Researcher: The target is an AlpA family transcriptional regulator from Oxalobacteraceae, and the binder is a nanobody, with each chain numbered sequentially.

Target: MNQPKKFLRLPAVIDIVGIQRTAIYERIKAGNFPKPISLGPRAVVWDSTEIASWQEDCIASARSPTPT

Starting design: QVQLVESGGGLVQAGGSLRLACIASGRTDSIKPMAWFRQAPGKEREFVAAIDLPRGNTYYGESVKGRFTISRDNAKNTVYLQMNRLKPEDTAVYFCAASFLRYIDIPDESKYKFWGQGTQVTVSS

Co-folded model of the target and the binder:
Amino acid sequence: MNQPKKFLRLPAVIDIVGIQRTAIYERIKAGNFPKPISLGPRAVVWDSTEIASWQEDCIASARSPTPT
Amino acid sequence: QVQLVESGGGLVQAGGSLRLACIASGRTDSIKPMAWFRQAPGKEREFVAAIDLPRGNTYYGESVKGRFTISRDNAKNTVYLQMNRLKPEDTAVYFCAASFLRYIDIPDESKYKFWGQGTQVTVSS
Repeated sequence: MNQPKKFLRLPAVIDIVGIQRTAIYERIKAGNFPKPISLGPRAVVWDSTEIASWQEDCIASARSPTPT
Repeated sequence: QVQLVESGGGLVQAGGSLRLACIASGRTDSIKPMAWFRQAPGKEREFVAAIDLPRGNTYYGESVKGRFTISRDNAKNTVYLQMNRLKPEDTAVYFCAASFLRYIDIPDESKYKFWGQGTQVTVSS
């Protein structure tokens, strides 16, 4: 977890997480995906460390929801 | 482990206000979202509001949007629900819930691991 942060644009996020734009934005509304960081109008990025954290949560949820 | 204790419930006339508090103890630094759910007699439990403690993003059920406000204290171990313009339909037991997972379907009660005992809110007309 000592990797430098990267700002990822949407195409890179889609490539990393394997879900498309519509699904990403629906998940953001539900709290189930990291919100983007606005760099300006029509310029949004994602923090790569938050994307990684989301992946870990997905893995944890899929494997065992009972004990934490 | 985490323990959650709700307070602030009671009887209020329609149009009134109440402020609920949920105090977390135990491994509170691991809590990510905290949420309020409510259950009226004979009804299924309904999502009310939630806050993502790390960033402070808030989420609201449609029936309470614009009337209820969720907030957190600076230590991120207490969450408040300010309930304004209360209606008889808001009468329910209000439960506080928490999860160690940050990115969950916030309105889905099955995603929350820790639950309080609930506090009764009664709105008379």

Modeller: All structures and binding effects here are computed predictions that experiments would have to confirm.

Researcher: What does Y59A, in the nanobody's CDR2, do?

Modeller: It underperforms the starting design in silico. The tyrosine rests against G31 in a target loop, and with alanine the complex has no reliable predicted arrangement. Glycine has no side chain, so a broad ring may be useful for covering its exposed backbone.

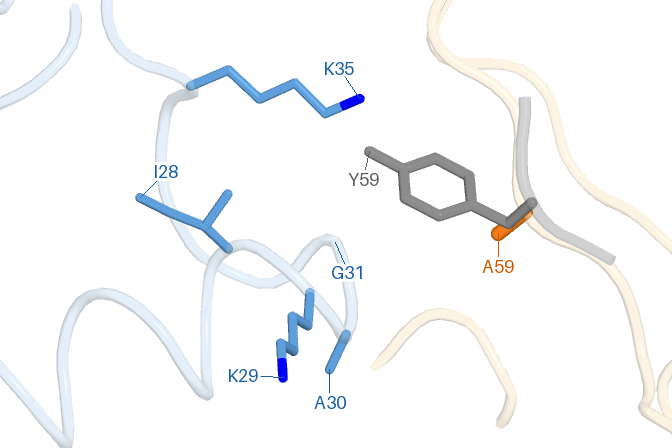
Y59A is shown near target I28, K29, A30, G31 and K35, with the old side chain gray, the new one orange and target residues blue. Throughout, dashed lines are the polar contacts of just the one model drawn; the text counts only contacts that most of the models share.

Researcher: And I104F, in CDR3?

Modeller: This mutant outperforms the start by a wide margin in silico and becomes the working design. I104 makes a backbone-to-backbone hydrogen bond with target N32. F104 pairs with the backbones of both G31 and N32, and the binder's D105 gains a hydrogen bond to N32. The ring may help by settling CDR3 against the target loop.

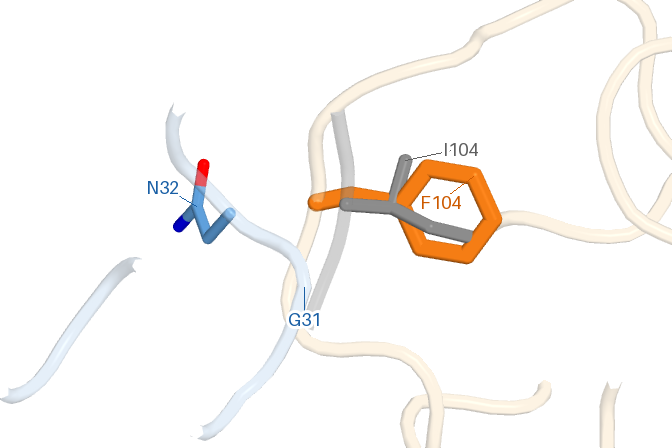
I104F is shown with target G31 and N32.

Researcher: How does N57W in CDR2 fare on that background?

Modeller: In silico it underperforms the working design. Tryptophan lies against target K35, as asparagine does, but the binder's I106 loses its packing against G31. The larger side chain may shift the fit slightly, so N57 stays.

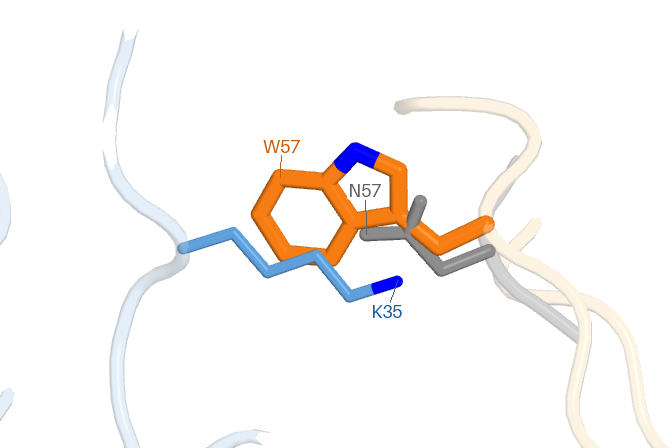
N57W is shown beside target K35.

Researcher: What about R55G, also in CDR2?

Modeller: It outperforms the working design in silico and is carried forward alongside I104F. Arginine forms a salt bridge with E50 on a target helix, while glycine makes no lasting contact. However, the binder's N57 gains a hydrogen bond to K35. A more flexible CDR2 may allow that adjustment, and the salt bridge appears dispensable here.

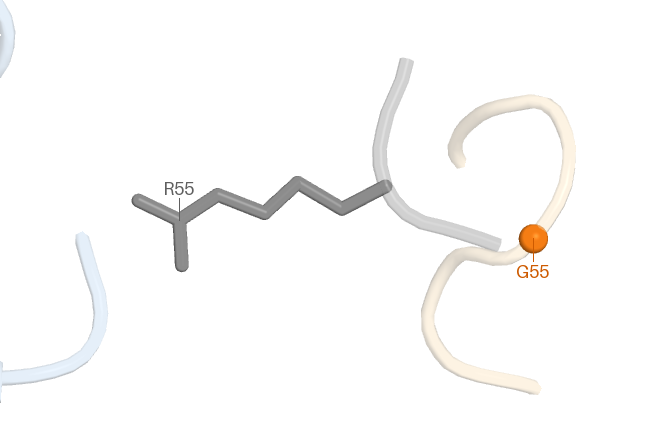
R55G is shown with the old binder superimposed on the new pose and no target residue near enough to draw.

Researcher: What happens with Y59S?

Modeller: It underperforms badly in silico. The tyrosine's contact with target G31 gives way to a complex that cannot be placed with confidence. Serine keeps a hydroxyl but lacks the ring and its reach, which suggests that a hydroxyl alone is insufficient.

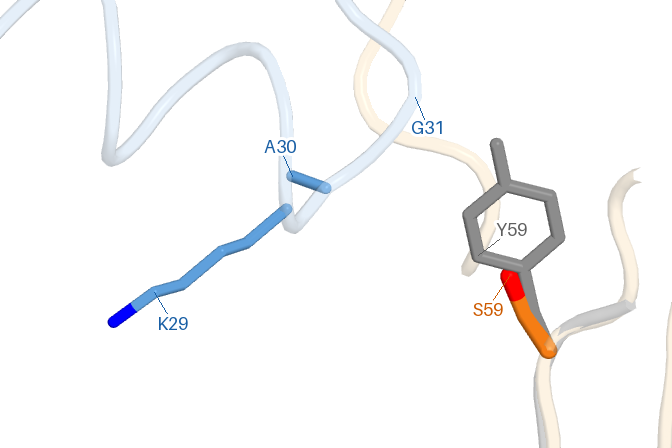
Y59S is overlaid on the earlier design's pose, near target K29, A30 and G31.

Researcher: And D105H, in CDR3?

Modeller: The mutant heavily underperforms the working design in silico. The aspartate's hydrogen bond to target N32 is replaced by one involving the backbone, and the binder's N57 stops packing against K35. A compact carboxylate is a good acceptor for an asparagine amide, and histidine probably cannot reproduce that geometry.

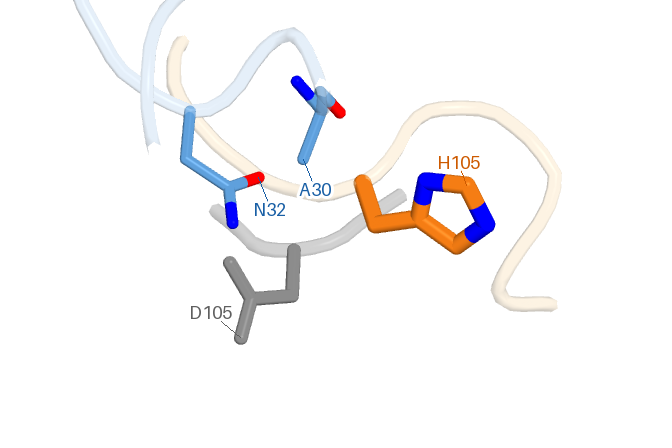
D105H is shown with target A30 and N32.

Researcher: What does N57W do now that position 55 is glycine?

Modeller: It performs about level with the working design in silico, and is not adopted. Tryptophan keeps the packing against target K35 but gives up the asparagine's hydrogen bond to it, while the binder's Y59 gains one to the same lysine. That exchange may even out. The mutation's effect evidently depends on its background.

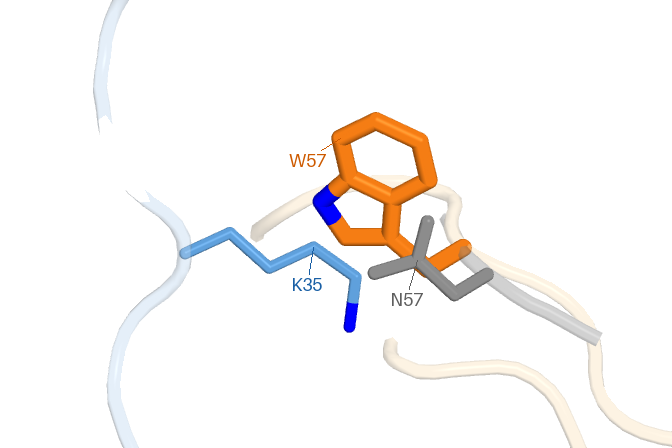
N57W in the G55 background is shown beside target K35.

Researcher: How about D29S/Y103F/D105H, spanning CDR1 and CDR3?

Modeller: Together they underperform severely in silico, with no dependable binding pose. In the working design, D29 has no persistent target contact, D105 bonds to N32, and Y103 nestles among target N32, F33, P34, S53 and W54, with a backbone hydrogen bond to D57. D105H is damaging alone and could account for this, so the other mutations cannot be judged.

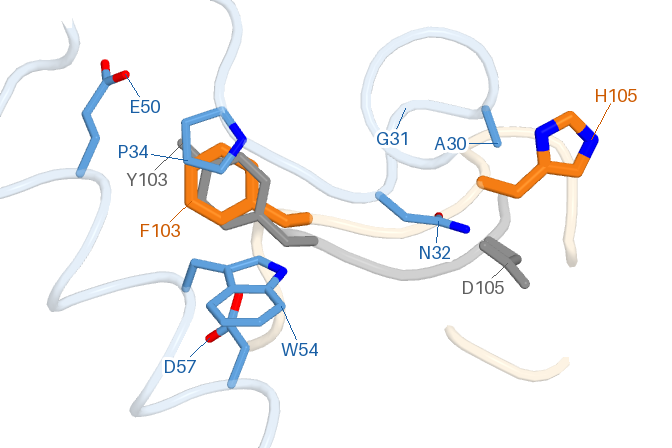
The mutant's Y103F and D105H are shown with target A30, G31, N32, P34, E50, W54 and D57.

Researcher: What does Y103P do?

Modeller: It underperforms by a large margin in silico, and the binder's placement becomes uncertain. The tyrosine spans the target's loop and the helix carrying S53 and W54. Proline cannot cover that surface, and it also restricts the backbone and removes its NH, which could disturb the bond to D57.

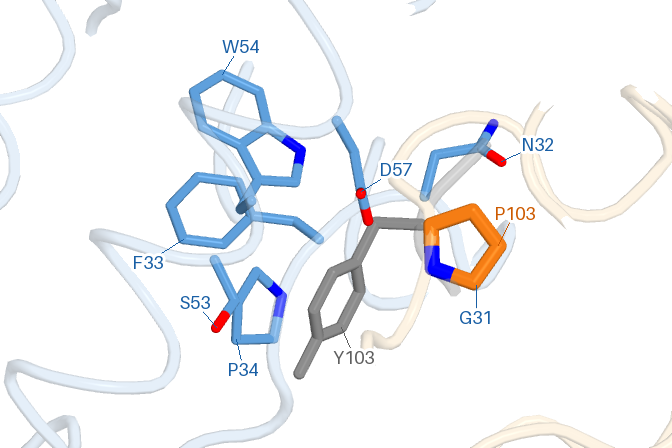
Y103P is shown with target G31, N32, F33, P34, S53, W54 and D57.

Researcher: And K111Q, further along CDR3?

Modeller: In silico this one greatly underperforms the working design. The lysine only grazes target S61, yet glutamine leaves no convincing pose. So faint a contact does not explain the loss.

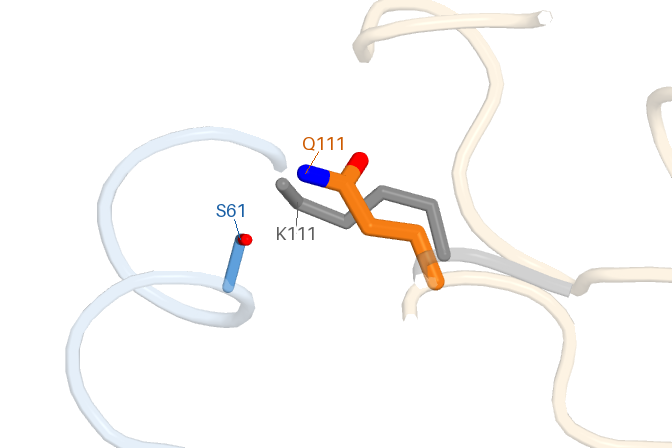
K111Q is shown near target S61.

Researcher: Back in CDR2, what about Y59V?

Modeller: Valine underperforms sharply in silico. Where tyrosine lies over target G31, this mutant yields no trustworthy arrangement. Hydrophobic character alone seems inadequate, perhaps because a short, branched side chain cannot offer the same flat surface.

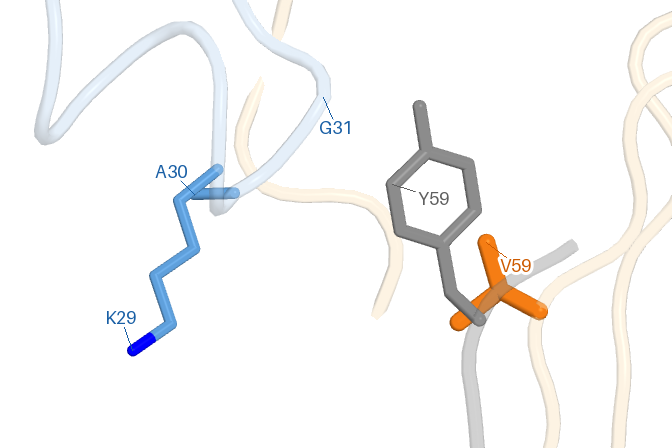
Y59V is shown near target K29, A30 and G31.

Researcher: How does K111H compare?

Modeller: It also underperforms strongly in silico, with the light touch on target S61 giving way to an uncertain pose. Neither glutamine nor histidine has lysine's dependable positive charge or full reach. Those might support CDR3's shape or overall electrostatics, but the contacts do not show it.

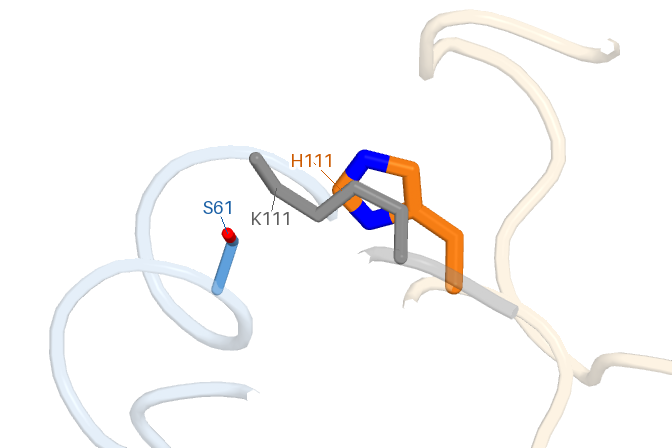
K111H is shown near target S61.

Researcher: What comes of Y103F/F104I/D105H?

Modeller: The combination underperforms in silico. F103 retains the tyrosine's contacts. Restoring isoleucine at 104 moves the backbone pairing from target G31, its partner in the working design, to N32. H105 leans against A30 instead of bonding to N32. The binder's L101 and I106 gain packing against S61 and A30, respectively, which apparently does not compensate. Phenylalanine can evidently fit at 103, but the individual effects are entangled.

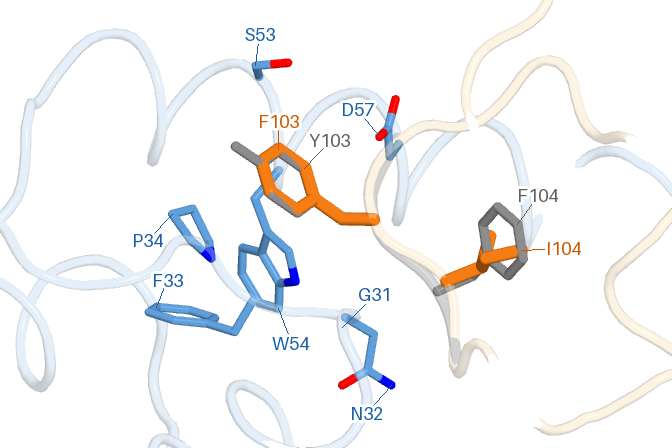
The mutant's Y103F and F104I are shown with target G31, N32, F33, P34, S53, W54 and D57.

Researcher: And N57E/I106V/S110V, across CDR2 and CDR3?

Modeller: This mutant underperforms the working design in silico. E57 forms a salt bridge with target K35 in place of asparagine's hydrogen bond and packing. V106 preserves the backbone pairing with A30, and V110 just brushes P67, where serine has no regular contact. The new charge pair is not enough to improve this combination, and the contacts do not single out a cause.

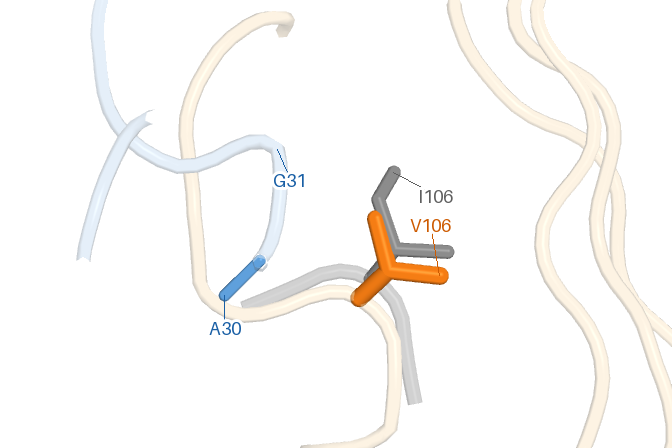
The mutant's I106V is shown with target A30 and G31.

Researcher: What about L101H/R102D/D105W, all in CDR3?

Modeller: It underperforms drastically in silico and has no well-defined pose. In the working design, L101 sits against target D57, R102 has a backbone hydrogen bond to it, and D105 bonds to N32. Aspartate at 102 could be repelled by the acidic D57 and E50, and tryptophan could crowd the loop, but no mutation is isolated here.

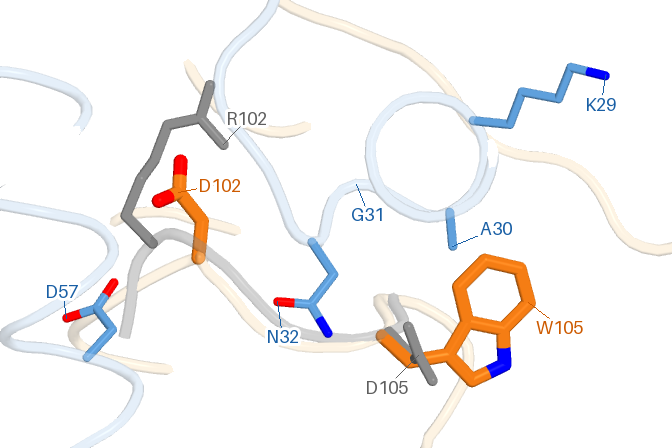
The mutant's D105W and R102D are overlaid on the earlier design's pose, with target K29, A30, G31, N32 and D57.

Researcher: How does Y59D do?

Modeller: It markedly underperforms in silico, again trading the contact with target G31 for an unreliable pose. Alanine, serine, valine and aspartate differ in polarity and charge, so the simplest inference is that all of them miss the large aromatic ring.

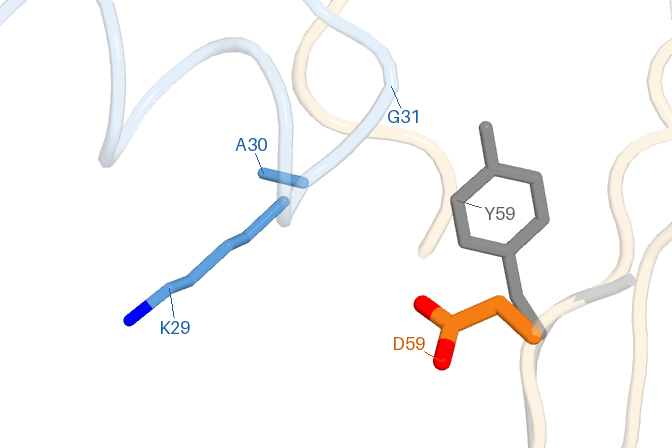
Y59D is overlaid on the earlier design's pose, near target K29, A30 and G31.

Researcher: And Y103I?

Modeller: Isoleucine underperforms by a long way in silico, leaving the binding arrangement unresolved. Unlike proline it keeps the backbone NH, so shape probably matters in itself. The surface around target F33, P34 and W54 seems to suit a flat aromatic ring better than a branched aliphatic group.

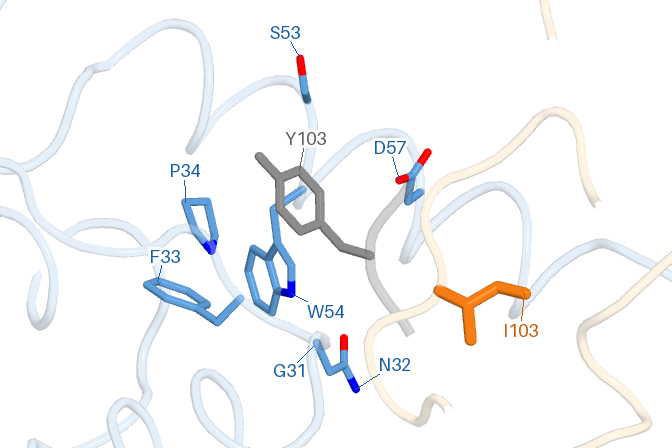
Y103I is shown with target G31, N32, F33, P34, S53, W54 and D57.

Researcher: What does I106S do?

Modeller: The result is a steep underperformance in silico, without a credible pose. I106 pairs its backbone with that of target A30, at the end of a helix. Serine could in principle do the same, but valine retains the bond in N57E/I106V/S110V and serine does not. A branched hydrophobic side chain may hold the backbone in position.

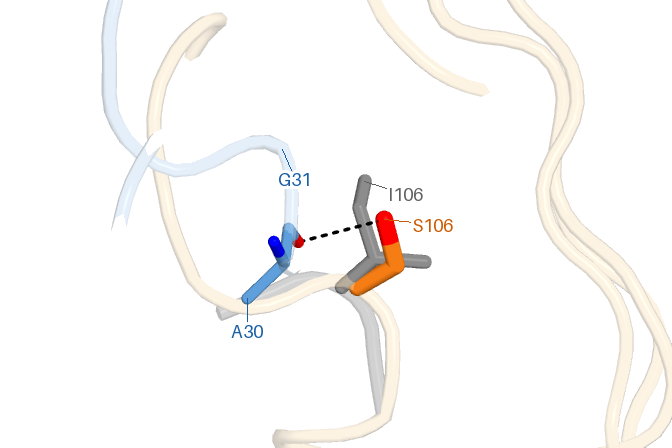
I106S is shown with target A30 and G31.

Researcher: How about G55R/N57W/Y103F?

Modeller: It outperforms the working design in silico and takes its place. R55 restores the salt bridge to target E50, where glycine has no steady contact. W57 gives up asparagine's hydrogen bond to K35 but lies against both P34 and K35. F103 keeps the tyrosine's packing and backbone bond to D57.

This mutant differs only by Y103F from the earlier N57W mutant carrying R55, which underperforms a previous working design. That points to a benefit from Y103F in this background. Dropping the hydroxyl may suit a largely nonpolar site, although the residue's contacts are unchanged and do not establish why.

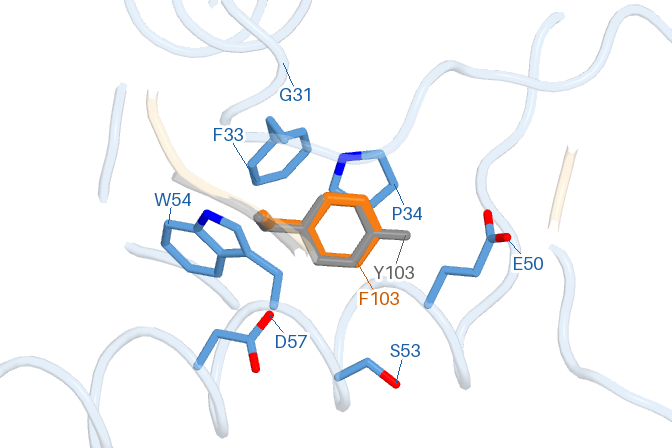
The mutant's Y103F is shown with target G31, F33, P34, E50, S53, W54 and D57.

Researcher: Which design is best overall?

Modeller: That one, which is N57W/Y103F/I104F relative to the start, since position 55 is arginine again. It far outperforms the starting design in silico, and its interface is predicted with confidence.

Final design: QVQLVESGGGLVQAGGSLRLACIASGRTDSIKPMAWFRQAPGKEREFVAAIDLPRGWTYYGESVKGRFTISRDNAKNTVYLQMNRLKPEDTAVYFCAASFLRFFDIPDESKYKFWGQGTQVTVSS

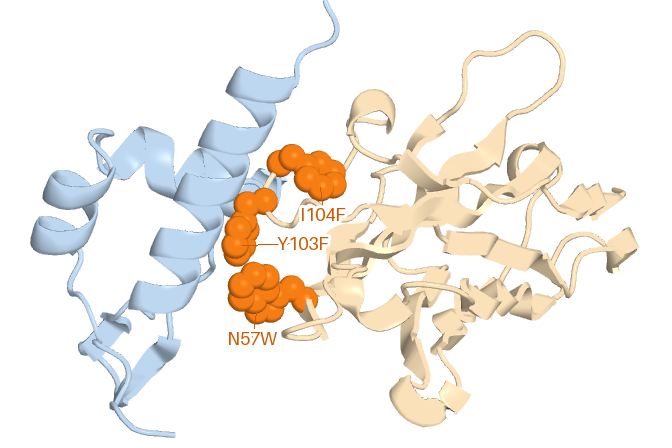
The whole final complex is shown with the target pale blue, the binder pale orange and side chains that differ from the start as orange spheres.

Researcher: What does this target want from a binder?

Modeller: The predictions favor a CDR3 that follows the target's A30 to N32 backbone and sets an aromatic ring between that loop and the helix bearing W54. That means phenylalanine or tyrosine at binder position 103, with phenylalanine preferred alongside R55 and W57. They also favor phenylalanine at 104, aspartate at 105 to bond with N32, and a branched hydrophobic residue at 106, with isoleucine the best supported. L101 and R102 meet target D57, and R102 pairs with E50 in the final design, though neither is tested alone.

In CDR2, the predictions favor tyrosine at 59 against target G31 and K35. Positions 55 and 57 depend on context: glycine with asparagine works, while arginine facing E50 and tryptophan against P34 and K35 do best when combined with F103.

The changes to avoid are small side chains at 59, proline or isoleucine at 103, histidine at 105, serine at 106, and glutamine or histidine in place of K111, whose predicted importance exceeds its visible contact.